The starting design is an 84-residue minibinder, with a long helix and several strands, directed at a DUF2262 domain-containing protein from Pedobacter. How it sits on this target is uncertain, because modelling gives it no reliable placement. All structures and binding effects here are computed rather than measured, and may be mistaken.

Target sequence: MNSYHFNIYPFDSKQAQDCIVHFDSGIYHVHVEGKKIGVMVKNRNEEFAFQTDDKELMPLLEEISGNLHELQNRATFKDILLKKYSEILSAEFTDQETLALTLSDDTDLGDFASCLSDVIYDDVEFDEHLNVILSNISGDEVRDIQIN

Starting binder: MIELEEKEFRIYITVYNDPRPLLSGEDREKFEKRLKRANIRLVYRARRDIADEVRETGRPASATYPVRIMGYPMLVEVEIELLR

The predicted pose of the binder on its target:
């Protein structure tokens, strides 16, 4: 994924401003409300920190970095689940708070959900609430796991 | 307890059911890094949630958020007061 889209609330505003971050060749290009306000890069000495020389971006850096980390860590979590568990046939974010997992019909959905619940936090690196909904292909069984 | 100062506000962060006394080594270091990131985002959330109330009333206000890090549930309270 090379593009990230989220809301920010600069200077304690309650009005959402649209933030888009494009990643290209190690550089994160930041746009707010359609205006490019700067670029930022990962700090090589602090694994989850970003740095910028752009004056307009500096006061927003922490909020933008925090939102970006949330989206990146949510996407990584989805990819980890798909990689770890062959029972999961597909995974898709259906909205900002929901990750839908589709499992094979020969999987005991209740047992799988219970086992996953016991270990799921090993892979959670984000802080916002996420509802993980598990269903089988035929759609006649559903379980959910509330994360955060 | 963490105290943060900005030009307008003094911000206090209190963690309830803090598991750090039970953690050591790499686990504690990992937890502390995660908590720092969470606290930054919770401060922005709290400012959005209660900063207007603090400005309007002149009195401190707080918000409490459930947080789970490495499977450990806790509560994080963010209190905001005017500097002046």

Each trial makes one or more replacements in the reference, the best binder so far. Residues belong to the binder unless marked as the target's.

## Trial 1: R41D

R41D is predicted to be deleterious. It exchanges a long, positive side chain on the helix for a short, negative one. Neither version docks convincingly, so no particular contact accounts for the result.

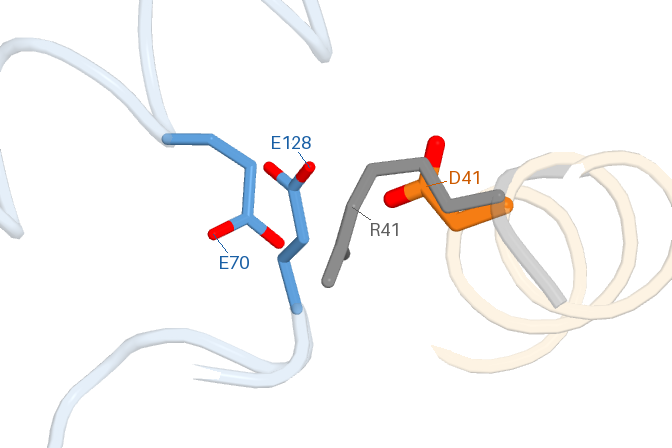
R41D near target E70 and E128, with the old binder laid onto the new pose, the old side chain gray, the new one orange and target residues blue. Here and below, any dashes link polar atoms that lie close in one sampled model; the text goes by what most predictions agree on, which may be fewer bonds.

## Trial 2: R37I, A38V and R47K

With R37I, A38V and R47K, predicted affinity falls. The helix loses a positive charge and acquires two beta-branched residues, which generally suit helices poorly. The binder's placement is still uncertain, and so is the cause.

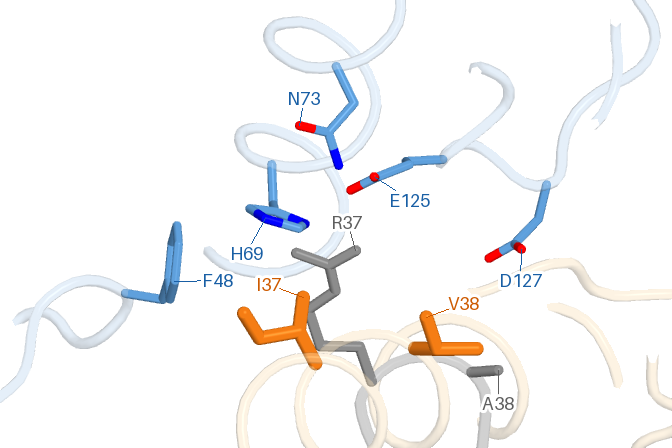
R37I and A38V beside target F48, H69, N73, E125 and D127.

## Trial 3: F9Y, Y44K and R48Q

The combination of F9Y, Y44K and R48Q is inferior by the score. It adds a hydroxyl on the second strand and removes an aromatic ring and an arginine from the helix. There is no dependable complex in which to trace these changes.

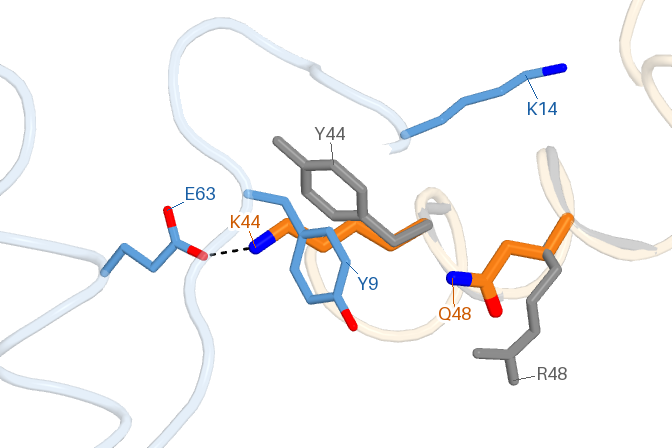
Y44K and R48Q near target Y9, K14 and E63, with the old binder laid onto the new pose.

## Trial 4: R55K, R68I and G71L

Together, R55K, R68I and G71L are predicted to be deleterious. The helix keeps its charge, while the third strand and a nearby loop become more hydrophobic. Docking remains unsettled, so contacts offer no explanation, and the starting design is still the reference.

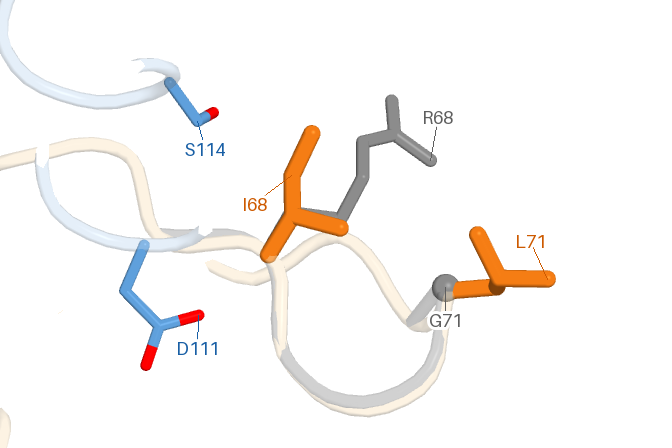
R68I and G71L near target D111 and S114, with the old binder laid onto the new pose.

## Trial 5: K30R

With K30R, predicted affinity rises sharply. The binder now takes a defined position, in which R30 on the helix forms a salt bridge with target E125 and hydrogen bonds to the backbone of target Y121, D122 and V124. Lysine carries the same charge, so the advantage probably lies in arginine's guanidinium group, which can donate hydrogen bonds to several carbonyls across a broad front. This variant becomes the reference.

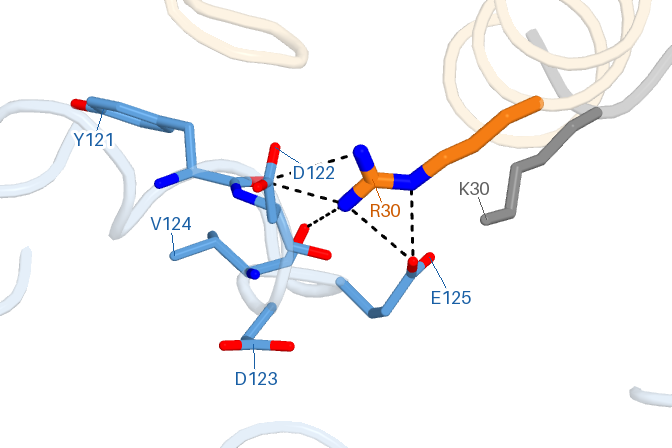
K30R beside the target segment from Y121 to E125.

## Trial 6: R37L, A38M and R47Y

The set R37L, A38M and R47Y is far inferior by the score. In the reference helix, R37 rests on target F48 and engages both the charge and backbone of target E125. A38 grazes target D127, and R47 pairs with target D12. The variant has no reliable placement, plausibly because it gives up salt bridges to an acidic surface, although the three effects cannot be separated.

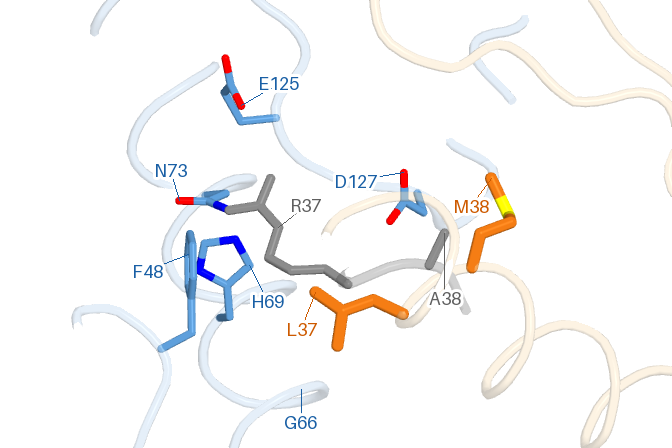
R37L and A38M among target F48, G66, H69, N73, E125 and D127.

## Trial 7: E6K, R47S and M70Y

Together, E6K, R47S and M70Y are predicted to be strongly beneficial. On the first strand, E6 has no lasting partner, whereas K6 lies against target F11 and forms a salt bridge with target E62. On the helix, S47 gives up arginine's salt bridge to target D12, but hydrogen bonds to that residue's backbone and also touches target F11. In the loop, M70 only brushes target Y121, while Y70 packs against target D122 and E125 and hydrogen bonds to the latter.

Elsewhere, K7 and F9 close in on target F11 and K7 pairs with target D12, although R30 and R34 lose some hydrogen bonds to the target backbone. No single replacement can be credited, and all three enter the reference.

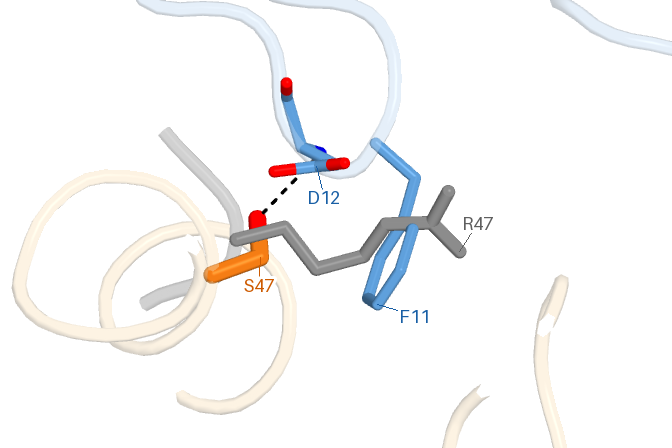
R47S beside target F11 and D12.

## Trial 8: R41H

With R41H, predicted affinity falls steeply. R41 reaches from the helix to form salt bridges with target E70, D127 and E128 and a hydrogen bond to the backbone of target G66. Histidine merely skims target D127 and E128. This acidic cluster appears to need a long, positive side chain, a reading that also fits R41D.

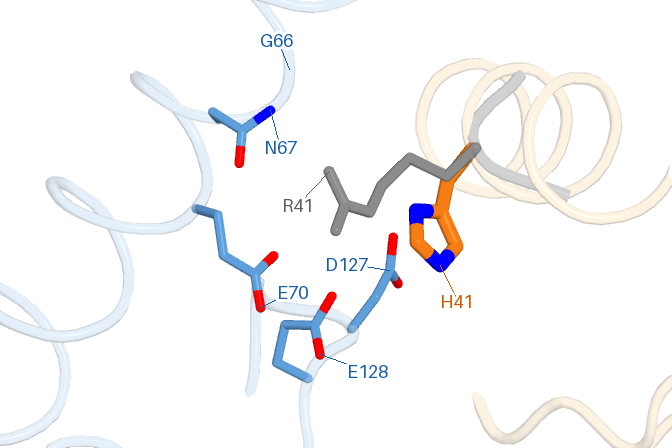
R41H among target G66, N67, E70, D127 and E128.

## Trial 9: R55N

R55N is predicted to be highly deleterious. R55 on the helix forms a salt bridge with target D12, and with the shorter, neutral asparagine the binder no longer docks reliably. The charge pair may anchor this end of the helix.

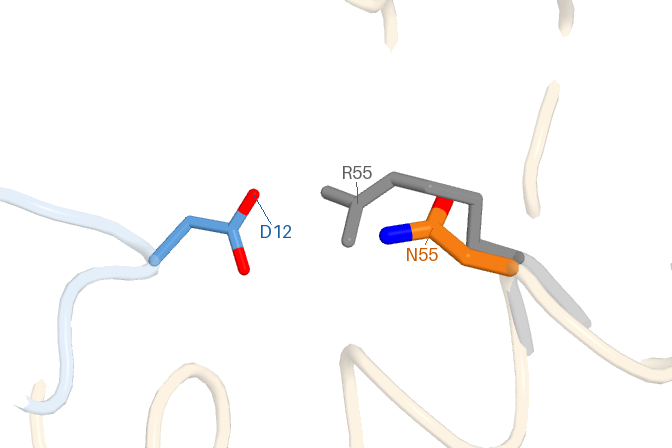
R55N near target D12, with the variant laid onto the earlier pose.

## Trial 10: K6Y, R55Y and Y70I

The variant carrying K6Y, R55Y and Y70I is much inferior by the score. It lacks the charges that pair K6 with target E62 and R55 with target D12, as well as the tyrosine that hydrogen bonds to target E125. Its placement becomes uncertain, and any of these losses could contribute.

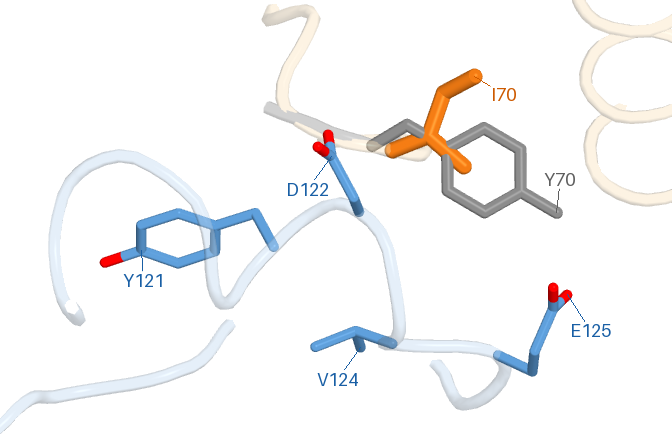
Y70I near target Y121, D122, V124 and E125, with the variant laid onto the earlier pose.

## Trial 11: I80F

I80F is predicted to be beneficial. On the fourth strand, isoleucine makes no persistent contact with the target, but phenylalanine meets target F11. The larger ring presumably spans a gap and helps bury that hydrophobic side chain. F80 joins the reference.

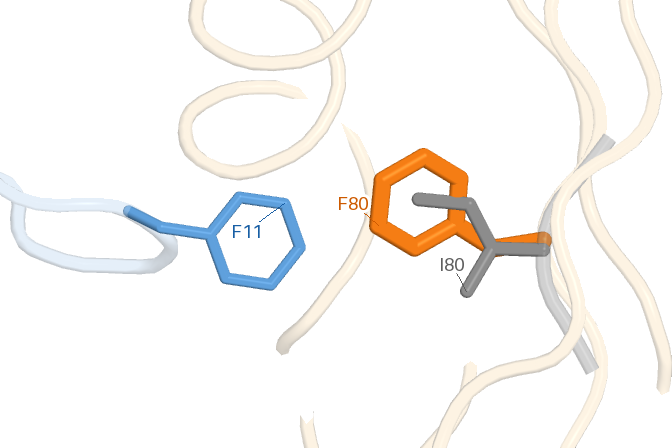
I80F beside target F11.

## Trial 12: R41H, Y44R and R48D

With R41H, Y44R and R48D, predicted affinity falls greatly. In the reference helix, R41 holds the target's acidic cluster, and Y44 lies across target P10, F11, E62 and E63, hydrogen bonding to that E62. R48 rests against target Y9, S13 and K14. The variant cannot be placed with confidence. Since R41H is costly alone, the result says little about the other two replacements.

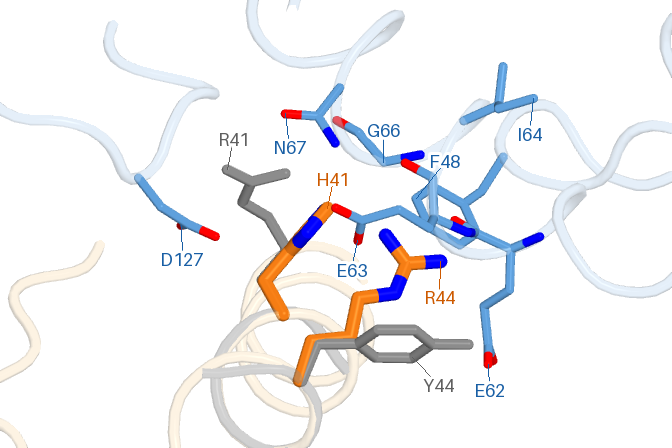
R41H and Y44R near target F48, E62, E63, G66 and D127, with the variant laid onto the earlier pose.

## Trial 13: Y70N

Y70N is far inferior by the score. The loop loses its packing against target D122 and E125 and its hydrogen bond to the latter, leaving N70 just within reach of target Y121. R34 and R41 also lose packing. New backbone hydrogen bonds from R30 and a salt bridge between K33 and target E47 do not compensate. Asparagine is polar too, so tyrosine's reach and flat ring seem to be what matter.

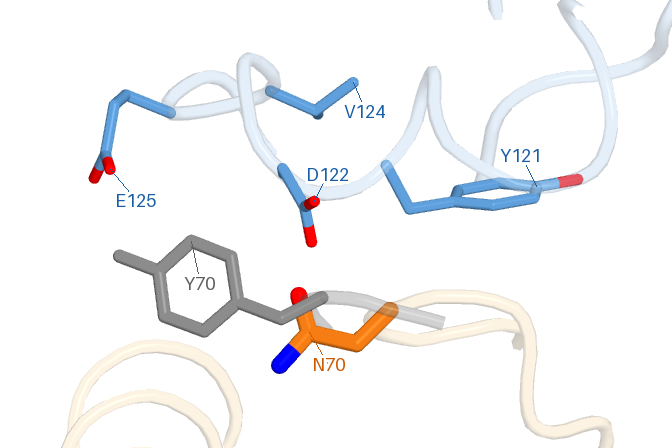
Y70N beside target Y121, D122, V124 and E125.

## Trial 14: I40M

I40M is predicted to be neutral. Either side chain leans from the helix onto target E62, suggesting that this contact does not demand an exact shape. The reference keeps I40.

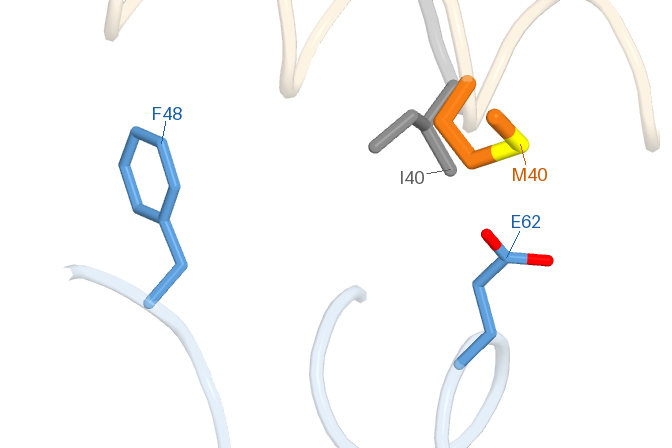
I40M beside target F48 and E62.

## Trial 15: I11L, R37F and R68V

Together, I11L, R37F and R68V are predicted to be strongly deleterious. On the second strand, L11 loses isoleucine's contact with target F11. On the helix, F37 trades arginine's salt bridge and backbone hydrogen bond with target E125 for packing against target F48, G66 and H69. Position 68 touches target Y121 either way. The first two replacements are thus the likelier causes, though neither is tested alone.

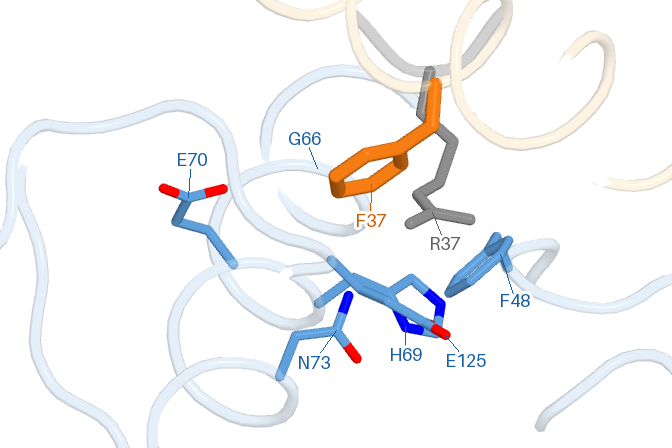
R37F among target F48, G66, H69, E70, N73 and E125.

## Trial 16: A51I

With A51I, predicted affinity falls. Alanine on the helix scarcely reaches target D12, while isoleucine presses against target F11 and D12. However, V43 loses its packing with target F11, as does S47 with target D12. The added bulk may wedge these neighbours away from the surface, so that a local gain in contact becomes a net loss.

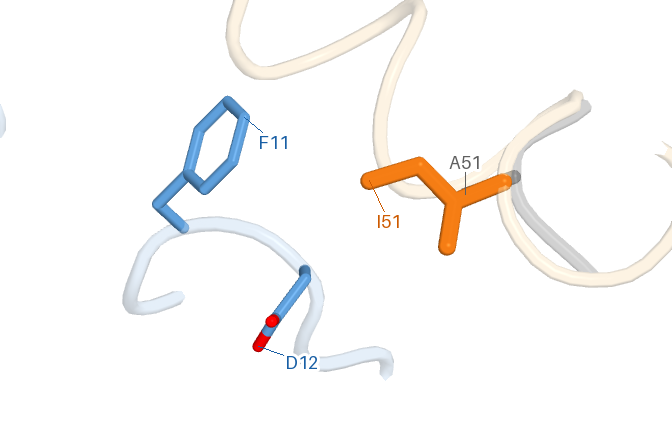
A51I beside target F11 and D12.

## Trial 17: F9L

F9L is inferior by the score. Leucine on the second strand still touches target F11, but K7 loses its salt bridge to target D12, even as the repulsion between that aspartate and E8 eases. The aromatic ring may fit better and help position the adjoining loop.

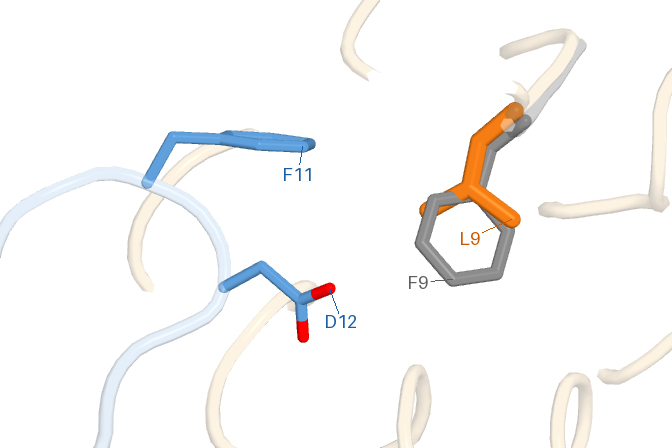
F9L beside target F11 and D12.

## Trial 18: K7G, A61V and Y70M

The set K7G, A61V and Y70M is predicted to be deleterious. In its loop, G7 forfeits lysine's salt bridge to target D12 and most of its contact with target F11. M70 exchanges tyrosine's hold on target D122 and E125 for a glancing touch on target Y121. Position 61, on the third strand, has no stable target partner either way.

R30 and R34 gain hydrogen bonds to the target backbone, but R37 and R41 lose salt bridges to target E125 and D127, respectively. The two loop replacements are the probable causes, in unknown proportion.

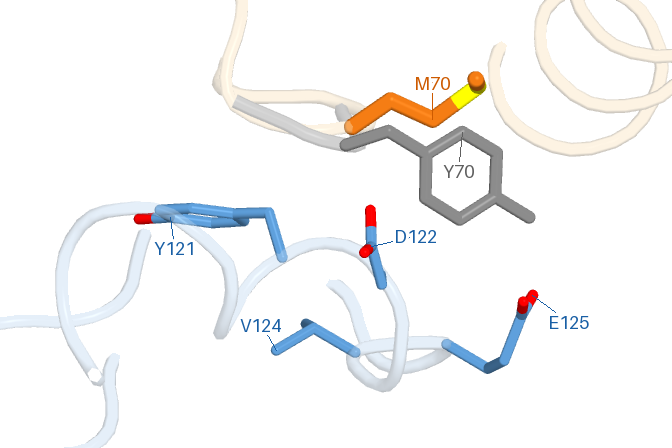
Y70M beside target Y121, D122, V124 and E125.

## Trial 19: F80A

With F80A, predicted affinity falls. Alanine, like the original isoleucine, fails to keep contact between this strand position and target F11. Both comparisons suggest that phenylalanine's reach is useful, and the reference retains it.

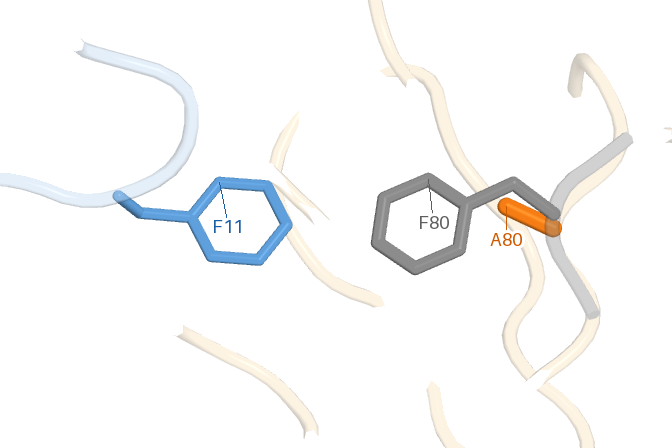
F80A beside target F11.

## The resulting design

The best design is the variant from trial 11, carrying E6K, K30R, R47S, M70Y and I80F. It is far superior to the start by the score, and its interface is modelled with confidence.

Final binder: MIELEKKEFRIYITVYNDPRPLLSGEDRERFEKRLKRANIRLVYRASRDIADEVRETGRPASATYPVRIYGYPMLVEVEFELLR

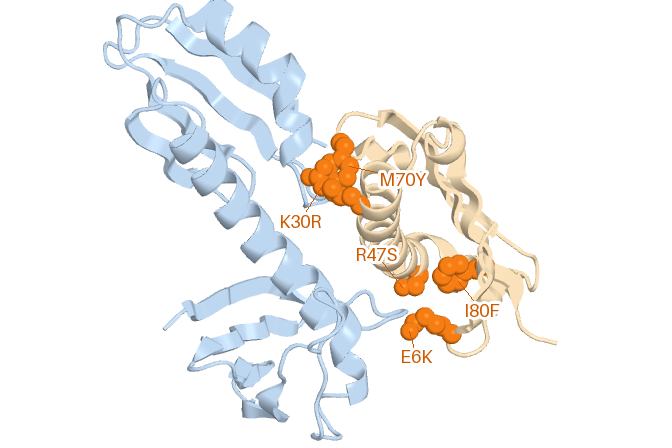
The whole final complex, with the target pale blue, the binder pale orange and side chains that differ from the start as orange spheres.

The predictions favor long, positive side chains facing the target's acidic surface. R30, R34, R37 and R41 line the helix and between them engage target E70 and the stretch from D122 to E128, combining salt bridges with backbone hydrogen bonds. Single replacements support arginine at 30, where even lysine falls short, and at 41. Tyrosine at 70 covers the same stretch, while R55 and K7 pair with target D12, and K6 with target E62.

They also favor a close enclosure around target F11. F9, I11, V43, Y44 and F80 supply the hydrophobic surface, with direct support for phenylalanine at 9 and 80. Small residues fit alongside: alanine is preferred to isoleucine at 51, and serine at 47 belongs to a favorable combination. Position 40 accepts isoleucine or methionine.

The changes to avoid, by these predictions, are shortening or neutralizing the arginines at 41 and 55, removing the rings at 9, 70 and 80, and adding bulk at 51.